The binder in this study, a nanobody, covers a patch of a bacterial ABM domain-containing protein made of a helical stretch, neighbouring strands and a short loop. The patch mixes hydrophobic side chains with polar and charged ones.

Target sequence: MPVVLIHQGPSLTREKYEEIVGRLTGGKGRLESPSDWPVQGLLLHVAGESPQGFRVVDVWQSKDACNRFGEALGPILREVGVDDQPEIYEAHTYVSA

Starting nanobody: QVKLEESGGGLVQAGGSLRLSCAASERLSSDAEMAWFRQAPGAEREFVAVISWSDGSTYYADSVKGRFTISRDNAKVTVYLQMNNLKREDTAVYFCAVRFFPYLSSKAEWYLYWGQGTQVTVSS

Predicted starting complex, target first:
């Protein structure tokens, strides 16, 4: 089952998001396809300004894929200064175009 | 990839104590959590305890609460399981595991890397 991973909180800004993406894409600076990410299994990545602040929604193929991303992401979040705890849950239903 | 190595298992009499160690091969991020599971012959892996790498907060299975204590040493990247007042039903292979987000579930499938296990045998 896919896993939903949501990052949102006062420590996450657009500028910090762009820095994180730069590090995760190896300097490319844009996420244009799942292959730009350092970990396989990304099904969906959506990022933007929400009424509560900047928000990133990922859907990962599996628990293992989400965990491997966490392994890669954690050091970057610490260095950039994003420390809000993400919201994580298993998808009940997943449908995509 | 993080590798985990357990040690400290052995044979102990009921009512006795034993301390397990699990060393991780790399520093862990603040979102990481390390856990102990155990597996008796013919049974599924059973959650024992988990510790948050960031703040040291802990959670225990009801069956071990008050008898077992999980702790960590960040400098050595090592987690410990102090097992007191051991019972025959505590006999199992004990596994160390790590995950990289603070998931709410204690189920084994939420853990990414696993040690090879260390045997604990409690005799009467």
């Amino acid at each position: 089952m896919p896993v939903v991973l949501i990052h949102q909180g006062p420590s996450l800004t657009r500028e910090k998001y762009e820095e994180i993406v730069g590090r995760l894409t190896g300097g490319k600076g844009r996420l244009e396809s799942p292959s730009d990410w350092p970990v396989q299994g990304l099904l969906l990545h959506v990022a933007g300004e929400s009424p509560q602040g900047f928000r990133v929604v990922d859907v990962w193929q599996s628990k293992d894929a989400c965990n491997r991303f966490g392994e890669a992401l954690g050091p970057i979040l610490r260095e950039v200064g994003v420390d809000d705890q993400p919201e994580i849950y298993e998808a009940h239903t997943y449908v995509s175009a | 990839q993080v590798k985990l190595e357990e040690s400290g298992g052995g044979l102990v009499q009921a009512g006795g104590s034993l301390r397990l160690s699990c060393a991780a091969s790399e520093r862990l991020s603040s979102d990481a959590e390390m856990a102990w599971f155990r597996q008796a012959p013919g049974a599924e892996r059973e959650f024992v305890a988990v510790i948050s790498w960031s703040d040291g907060s802990t959670y225990y299975a009801d069956s071990v609460k008050g008898r077992f204590t999980i702790s960590r040493d960040n400098a050595k990247v090592t987690v410990y399981l102090q097992m007191n007042n051991l019972k025959r039903e505590d006999t199992a292979v004990y596994f160390c595991a790590v995950r990289f987000f603070p998931y709410l579930s204690s189920k084994a499938e939420w853990y990414l890397y696993w040690g090879q296990g260390t045997q604990v045998t409690v005799s009467s």

Every structure and outcome here is a computed prediction, untested by experiment. Numbering runs sequentially along each chain, without an antibody scheme.

The binding loop CDR3 makes most of the starting contacts, meeting the target's helical face from K63 to E71 and strand residues such as L5 and I88. CDR1 lies near target G74 and R78. Each trial changes the nanobody and is compared with the parent, the best design so far.

## Trial 1: W110N and L112W

What happens when CDR3 takes W110N and L112W together?

Result: Computed binding falls sharply. In the parent, W110 rests against target V3, K63 and E90, with a backbone hydrogen bond to N67, while L112 lies on target D64, N67 and R68. The variant cannot be placed reliably, and either change could be responsible.

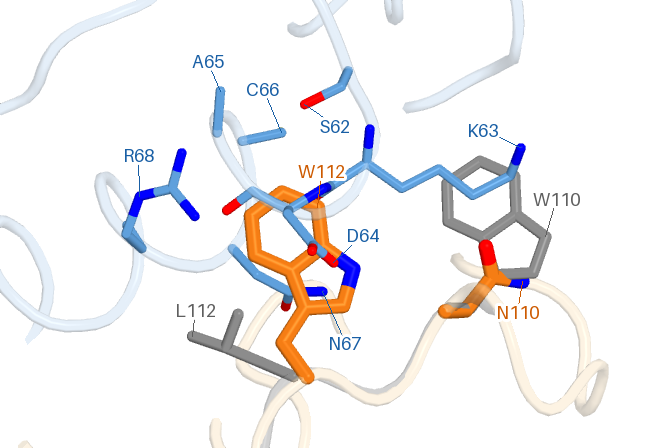
W110N and L112W laid onto the parent's pose near target K63, D64 and N67, with old side chains gray, new ones orange and target residues blue. In every panel, a dashed line is a polar contact in that particular model; a bond that most other predictions lack is treated as absent in the text.

## Trial 2: S29D and L112Y

How does S29D in CDR1 fare alongside L112Y?

Result: The pair is expected to be a much weaker binder, with no dependable pose. Aspartate adds charge where serine touched target G74, and tyrosine may crowd the leucine's site, but their effects cannot be separated.

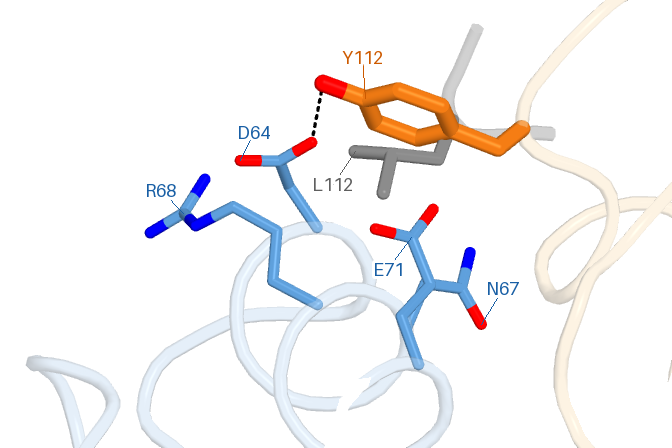
L112Y with target D64, N67, R68 and E71.

## Trial 3: W110E

What does W110E do alone?

Result: The modelled interaction gets far weaker, and the pose becomes uncertain. Glutamate might pair with target K63, but it probably loses the ring's broad packing and brings negative charge near target E90.

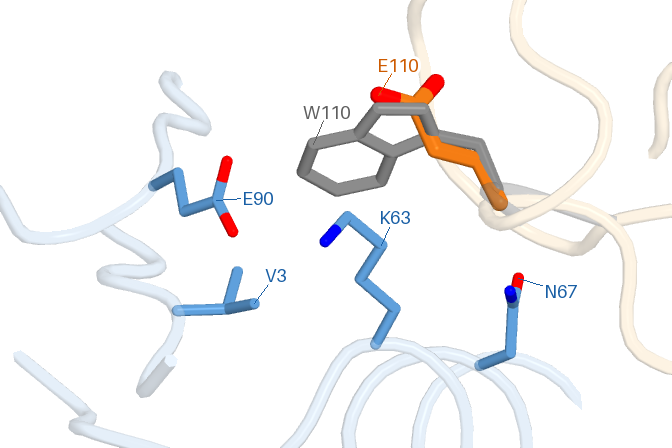
W110E laid onto the parent's pose beside target V3, K63, N67 and E90.

## Trial 4: Y113S

What follows from Y113S, at the end of CDR3?

Result: It underperforms heavily in silico. Y113 leans on target E71 and hydrogen-bonds to it, whereas the variant has no trustworthy placement. Serine keeps a hydroxyl but is probably too short to reach.

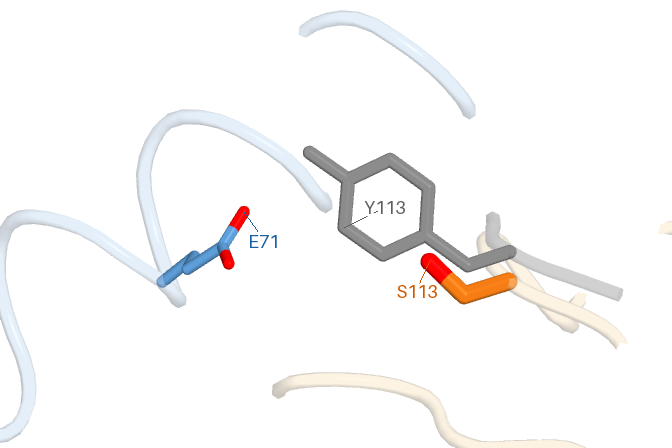
Y113S with target E71.

## Trial 5: W110Y

How does another aromatic residue do, in W110Y?

Result: Computed binding drops steeply, and no clear pose emerges. Aromatic character alone seems insufficient: spanning target V3, K63 and E90 may take tryptophan's larger double ring.

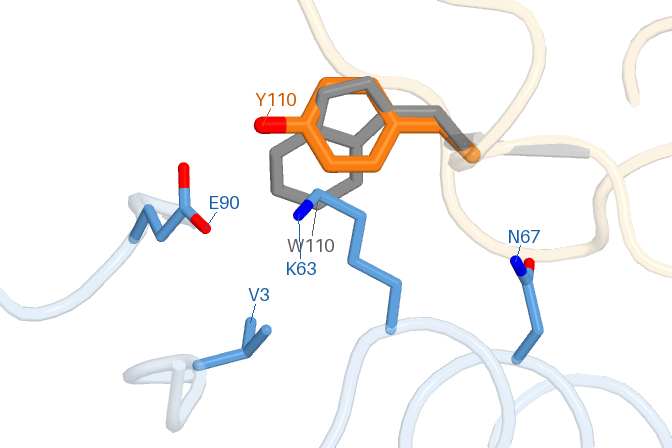
W110Y laid onto the parent's pose beside target V3, K63, N67 and E90.

## Trial 6: D31T and Y113R

What comes of combining D31T in CDR1 with Y113R?

Result: Computed binding goes up, and this design becomes the parent. D31 only grazed target L77 and P86, while T31 settles against P86. R113 replaces the tyrosine's hydrogen bond with a salt bridge to target E71. Both make chemical sense, an uncharged side chain against proline and a positive one against glutamate, but neither earns the credit alone.

Elsewhere, binder S30 gains a backbone hydrogen bond to target Q85, and binder F101 reaches target F69 and L73. Binder P102 and L112 lose their packing on target Q85 and D64, respectively.

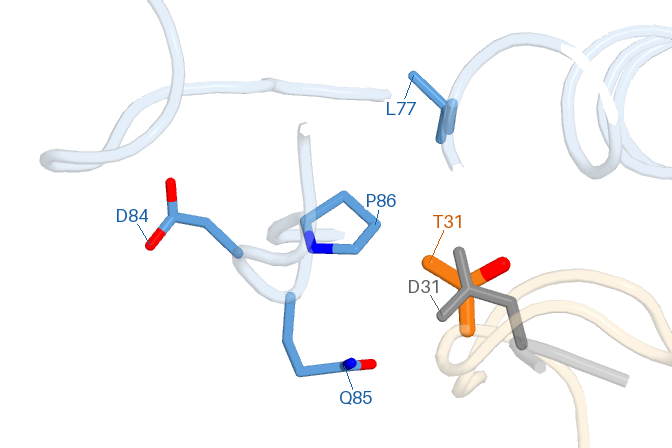
D31T with target L77, Q85 and P86.

## Trial 7: F101H

What is the effect of F101H, in CDR3?

Result: The modelled interaction weakens greatly. F101 fills a largely hydrophobic pocket lined by target L5, H7, C66, F69, G70, L73, P86 and I88. Histidine hydrogen-bonds to the backbone of C66 and G70 but loses H7, F69, L73 and P86. The new polar bonds apparently cannot repay the lost packing.

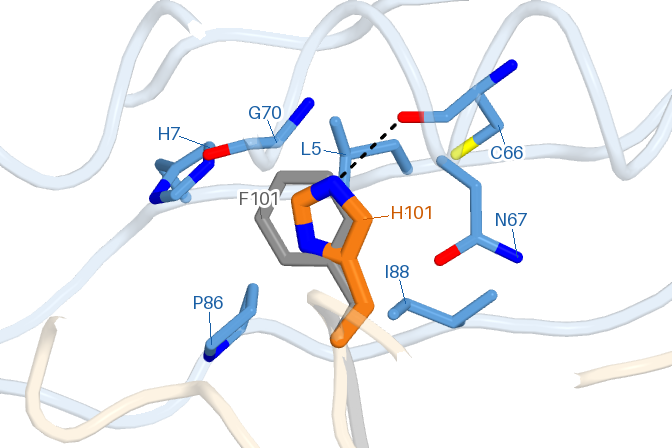
F101H among target L5, H7, C66, G70, P86 and I88.

## Trial 8: S54A

What about S54A, in CDR2?

Result: Computed binding is essentially unchanged, and the parent stays. Serine and alanine both merely brush target Q85, so the hydroxyl seems to contribute little.

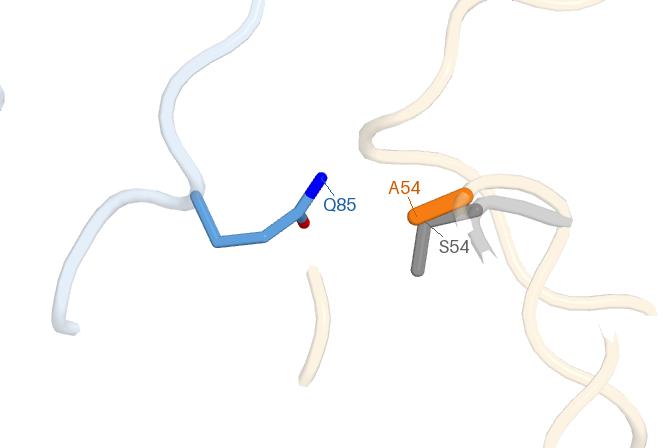
S54A with target Q85.

## Trial 9: R99Y

How does CDR3 respond to R99Y?

Result: The variant is expected to be a far weaker binder. Tyrosine packs against target N67, which arginine hardly touched, and binder P102 and L112 add contacts. However, binder F101 loses target H7, F69 and L73. R99 may help shape the loop so that F101 sits fully in its pocket.

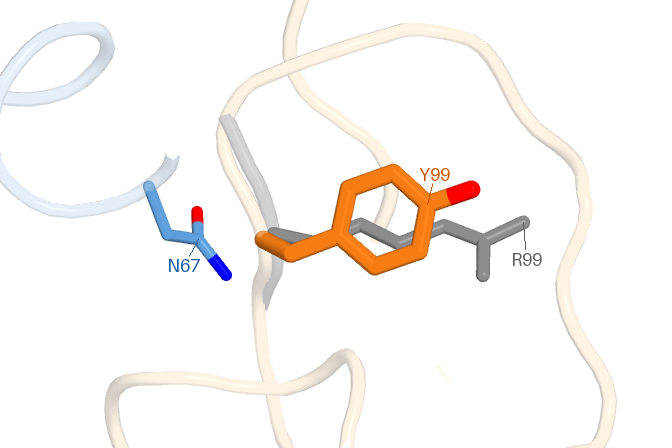
R99Y with target N67.

## Trial 10: S29R and F101L

Where do S29R and F101L leave the design?

Result: Computed binding goes down sharply, with no settled pose. Leucine may underfill the phenylalanine's pocket, and arginine at 29 could be repelled by target R78. This trial cannot tell those explanations apart.

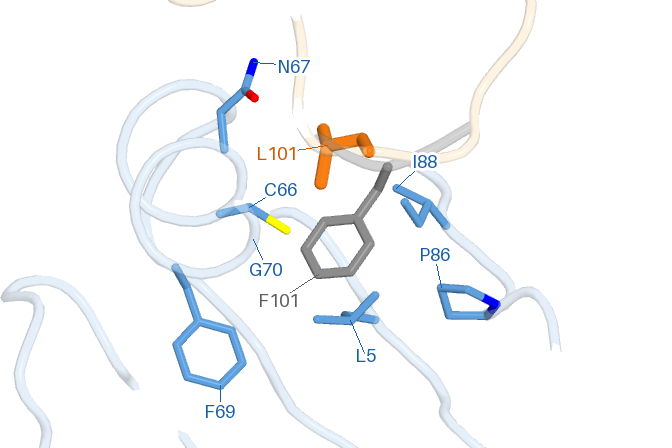
F101L among target L5, C66, F69, P86 and I88.

## Trial 11: Y103Q and R113N

What do Y103Q and R113N do together in CDR3?

Result: They underperform by a wide margin in silico. Y103 hydrogen-bonds to target N67 and packs on N67 and I88. Glutamine keeps I88 and bonds to its backbone, but lets go of N67. Meanwhile, the short, neutral N113 scarcely reaches target E71, so the salt bridge is gone. Either loss could matter.

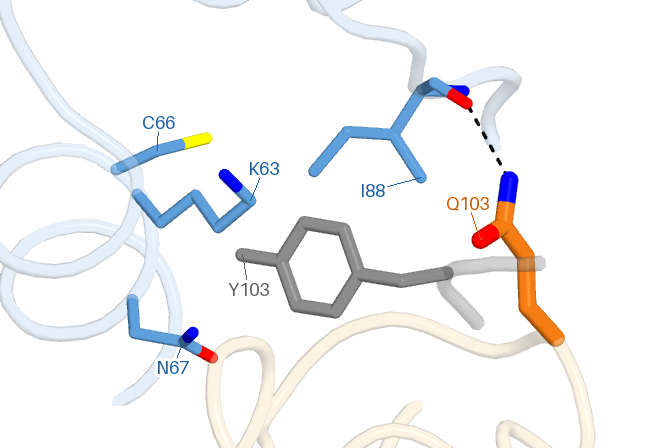
Y103Q with target K63, C66, N67 and I88.

## Trial 12: Y103R

What does Y103R do by itself?

Result: The modelled interaction gets weaker. Arginine gives up target N67 and only skims I88, while binder F101 loses target H7, F69 and L73. A flexible, charged chain seems a poor substitute for a ring here, despite new contacts from binder W110 and L112.

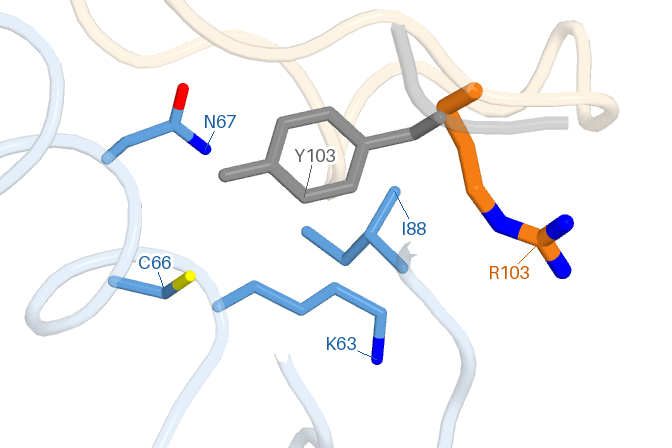
Y103R with target K63, C66, N67 and I88.

## Trial 13: Y103F

And what does Y103F do at the same position?

Result: It performs about as well as the parent in silico and is not carried forward. Phenylalanine cannot make the hydrogen bond to target N67, yet packs on C66, N67 and I88. Together with Y103R, this suggests that the ring matters more than the hydroxyl.

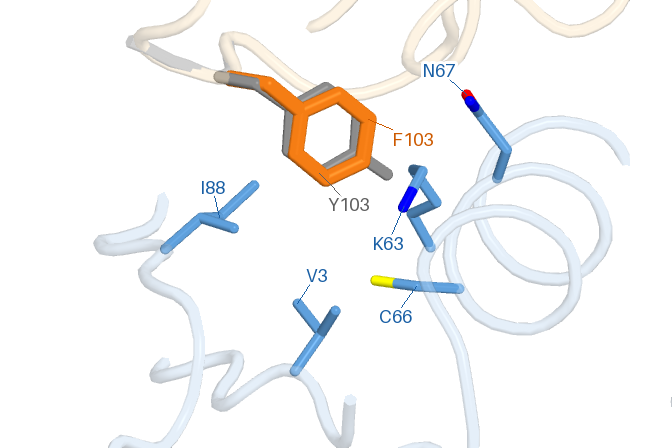
Y103F with target C66, N67 and I88.

## Trial 14: T31S and R113S

How do two serines fare, in T31S and R113S?

Result: Computed binding falls a long way. S31 still meets target P86, but S113 makes no lasting target contact, and binder F101 slips from target F69 and L73. Losing the salt bridge to target E71 is the likelier cause, given trial 4, though T31S may contribute.

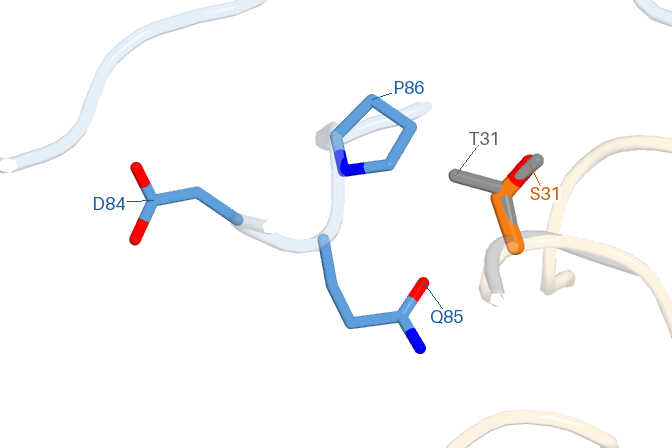
T31S with target D84, Q85 and P86.

## Trial 15: P102F and R113Y

What happens when P102F, in CDR3, joins R113Y?

Result: This design is expected to be a much weaker binder. P102 sat against target P86, whereas phenylalanine only brushes I88. Y113 again offers target E71 a hydrogen bond in place of the salt bridge. The pose shifts, pulling binder S29 off target G74 and breaking binder V2's backbone bond to E71. Proline may hold the loop in shape, but its change is not isolated.

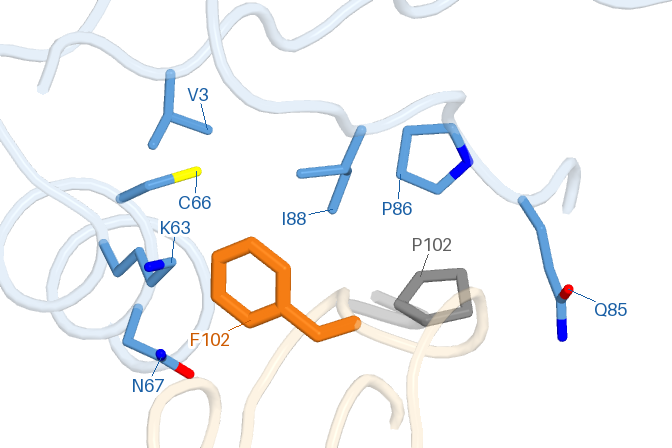
P102F with target Q85, P86 and I88.

## Trial 16: F100L and P102G

What do F100L and P102G bring to CDR3?

Result: The modelled interaction becomes far weaker, and the binder has no reliable position. F100 lay over target G70 and E71, with a backbone hydrogen bond to N67. Leucine offers less flat surface and glycine loosens the backbone, so either might unsettle F101 between them.

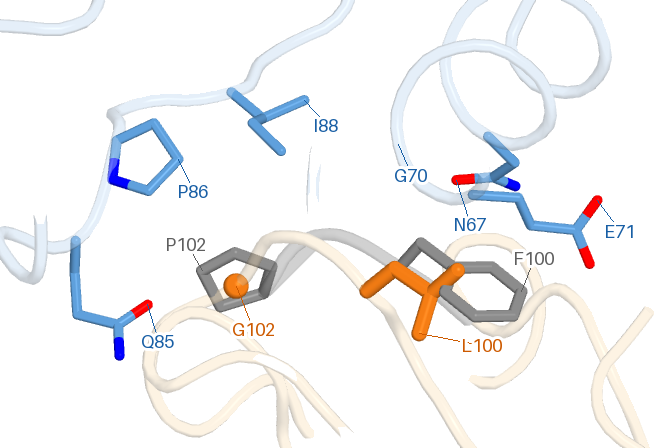
F100L and P102G with target N67, G70, E71 and P86.

## Trial 17: S29Y

What is the outcome of S29Y?

Result: It outperforms the parent in silico and takes its place. Serine packed only on target G74, but tyrosine extends across G74, P75 and R78. Glycine leaves the helix surface open, which plausibly lets a flat ring lie close. Binder F100 also gains packing on target N67, and binder L112 regains D64.

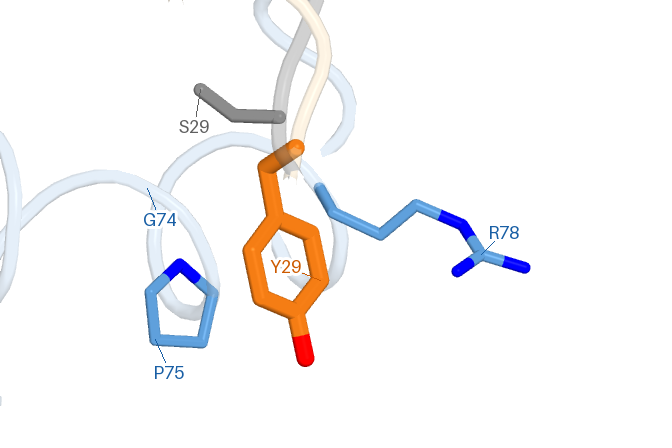
S29Y with target G74, P75 and R78.

## Trial 18: Y29P and W110L

How does the design respond to Y29P with W110L?

Result: Computed binding drops greatly, and the pose is uncertain. Proline removes the ring covering target G74, P75 and R78, while leucine shrinks the side chain against target V3, K63 and E90. Earlier trials suggest both losses are costly, but their shares are unknown.

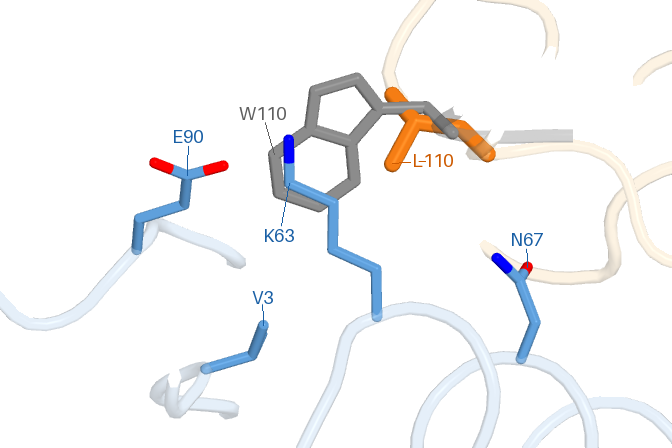
W110L with target V3, K63, N67 and E90.

## The final design

The best design comes from trial 17 and carries S29Y, D31T and Y113R. It has a confidently modelled interface and is expected to be a much stronger binder than the start.

Final sequence: QVKLEESGGGLVQAGGSLRLSCAASERLYSTAEMAWFRQAPGAEREFVAVISWSDGSTYYADSVKGRFTISRDNAKVTVYLQMNNLKREDTAVYFCAVRFFPYLSSKAEWYLRWGQGTQVTVSS

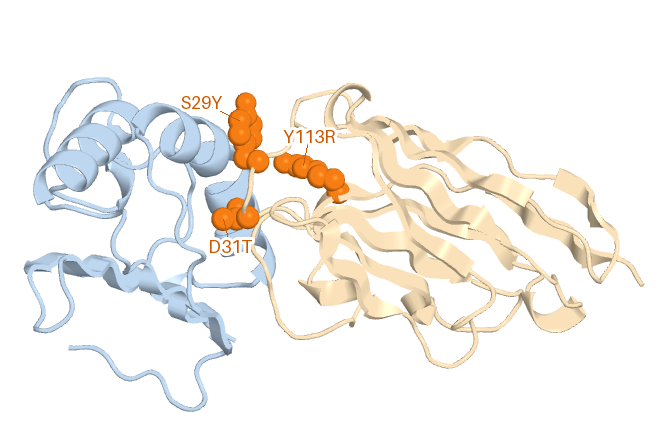
The final complex, with the target pale blue, the binder pale orange and side chains that differ from the start as orange spheres.

## What this target wants

The predictions favor aromatic packing at the core: binder F101 in the pocket around target L5, F69, L73 and I88, W110 across target V3, K63 and E90, and tyrosine or phenylalanine at 103 against target N67 and I88. Around that core, they favor tyrosine at 29 over target G74 to R78, and a long side chain at 113 that reaches target E71. Arginine serves best there, in combination with T31 against target P86.

They also favor keeping R99, although it hardly touches the target. F100, P102 and L112 are sensible to retain, but were changed only in pairs. Position 54 tolerates alanine.

The changes to avoid are a polar ring at 101, smaller side chains at 110, arginine at 103 and short side chains at 113. New contacts deserve caution when they come at the cost of F101's fit in its pocket.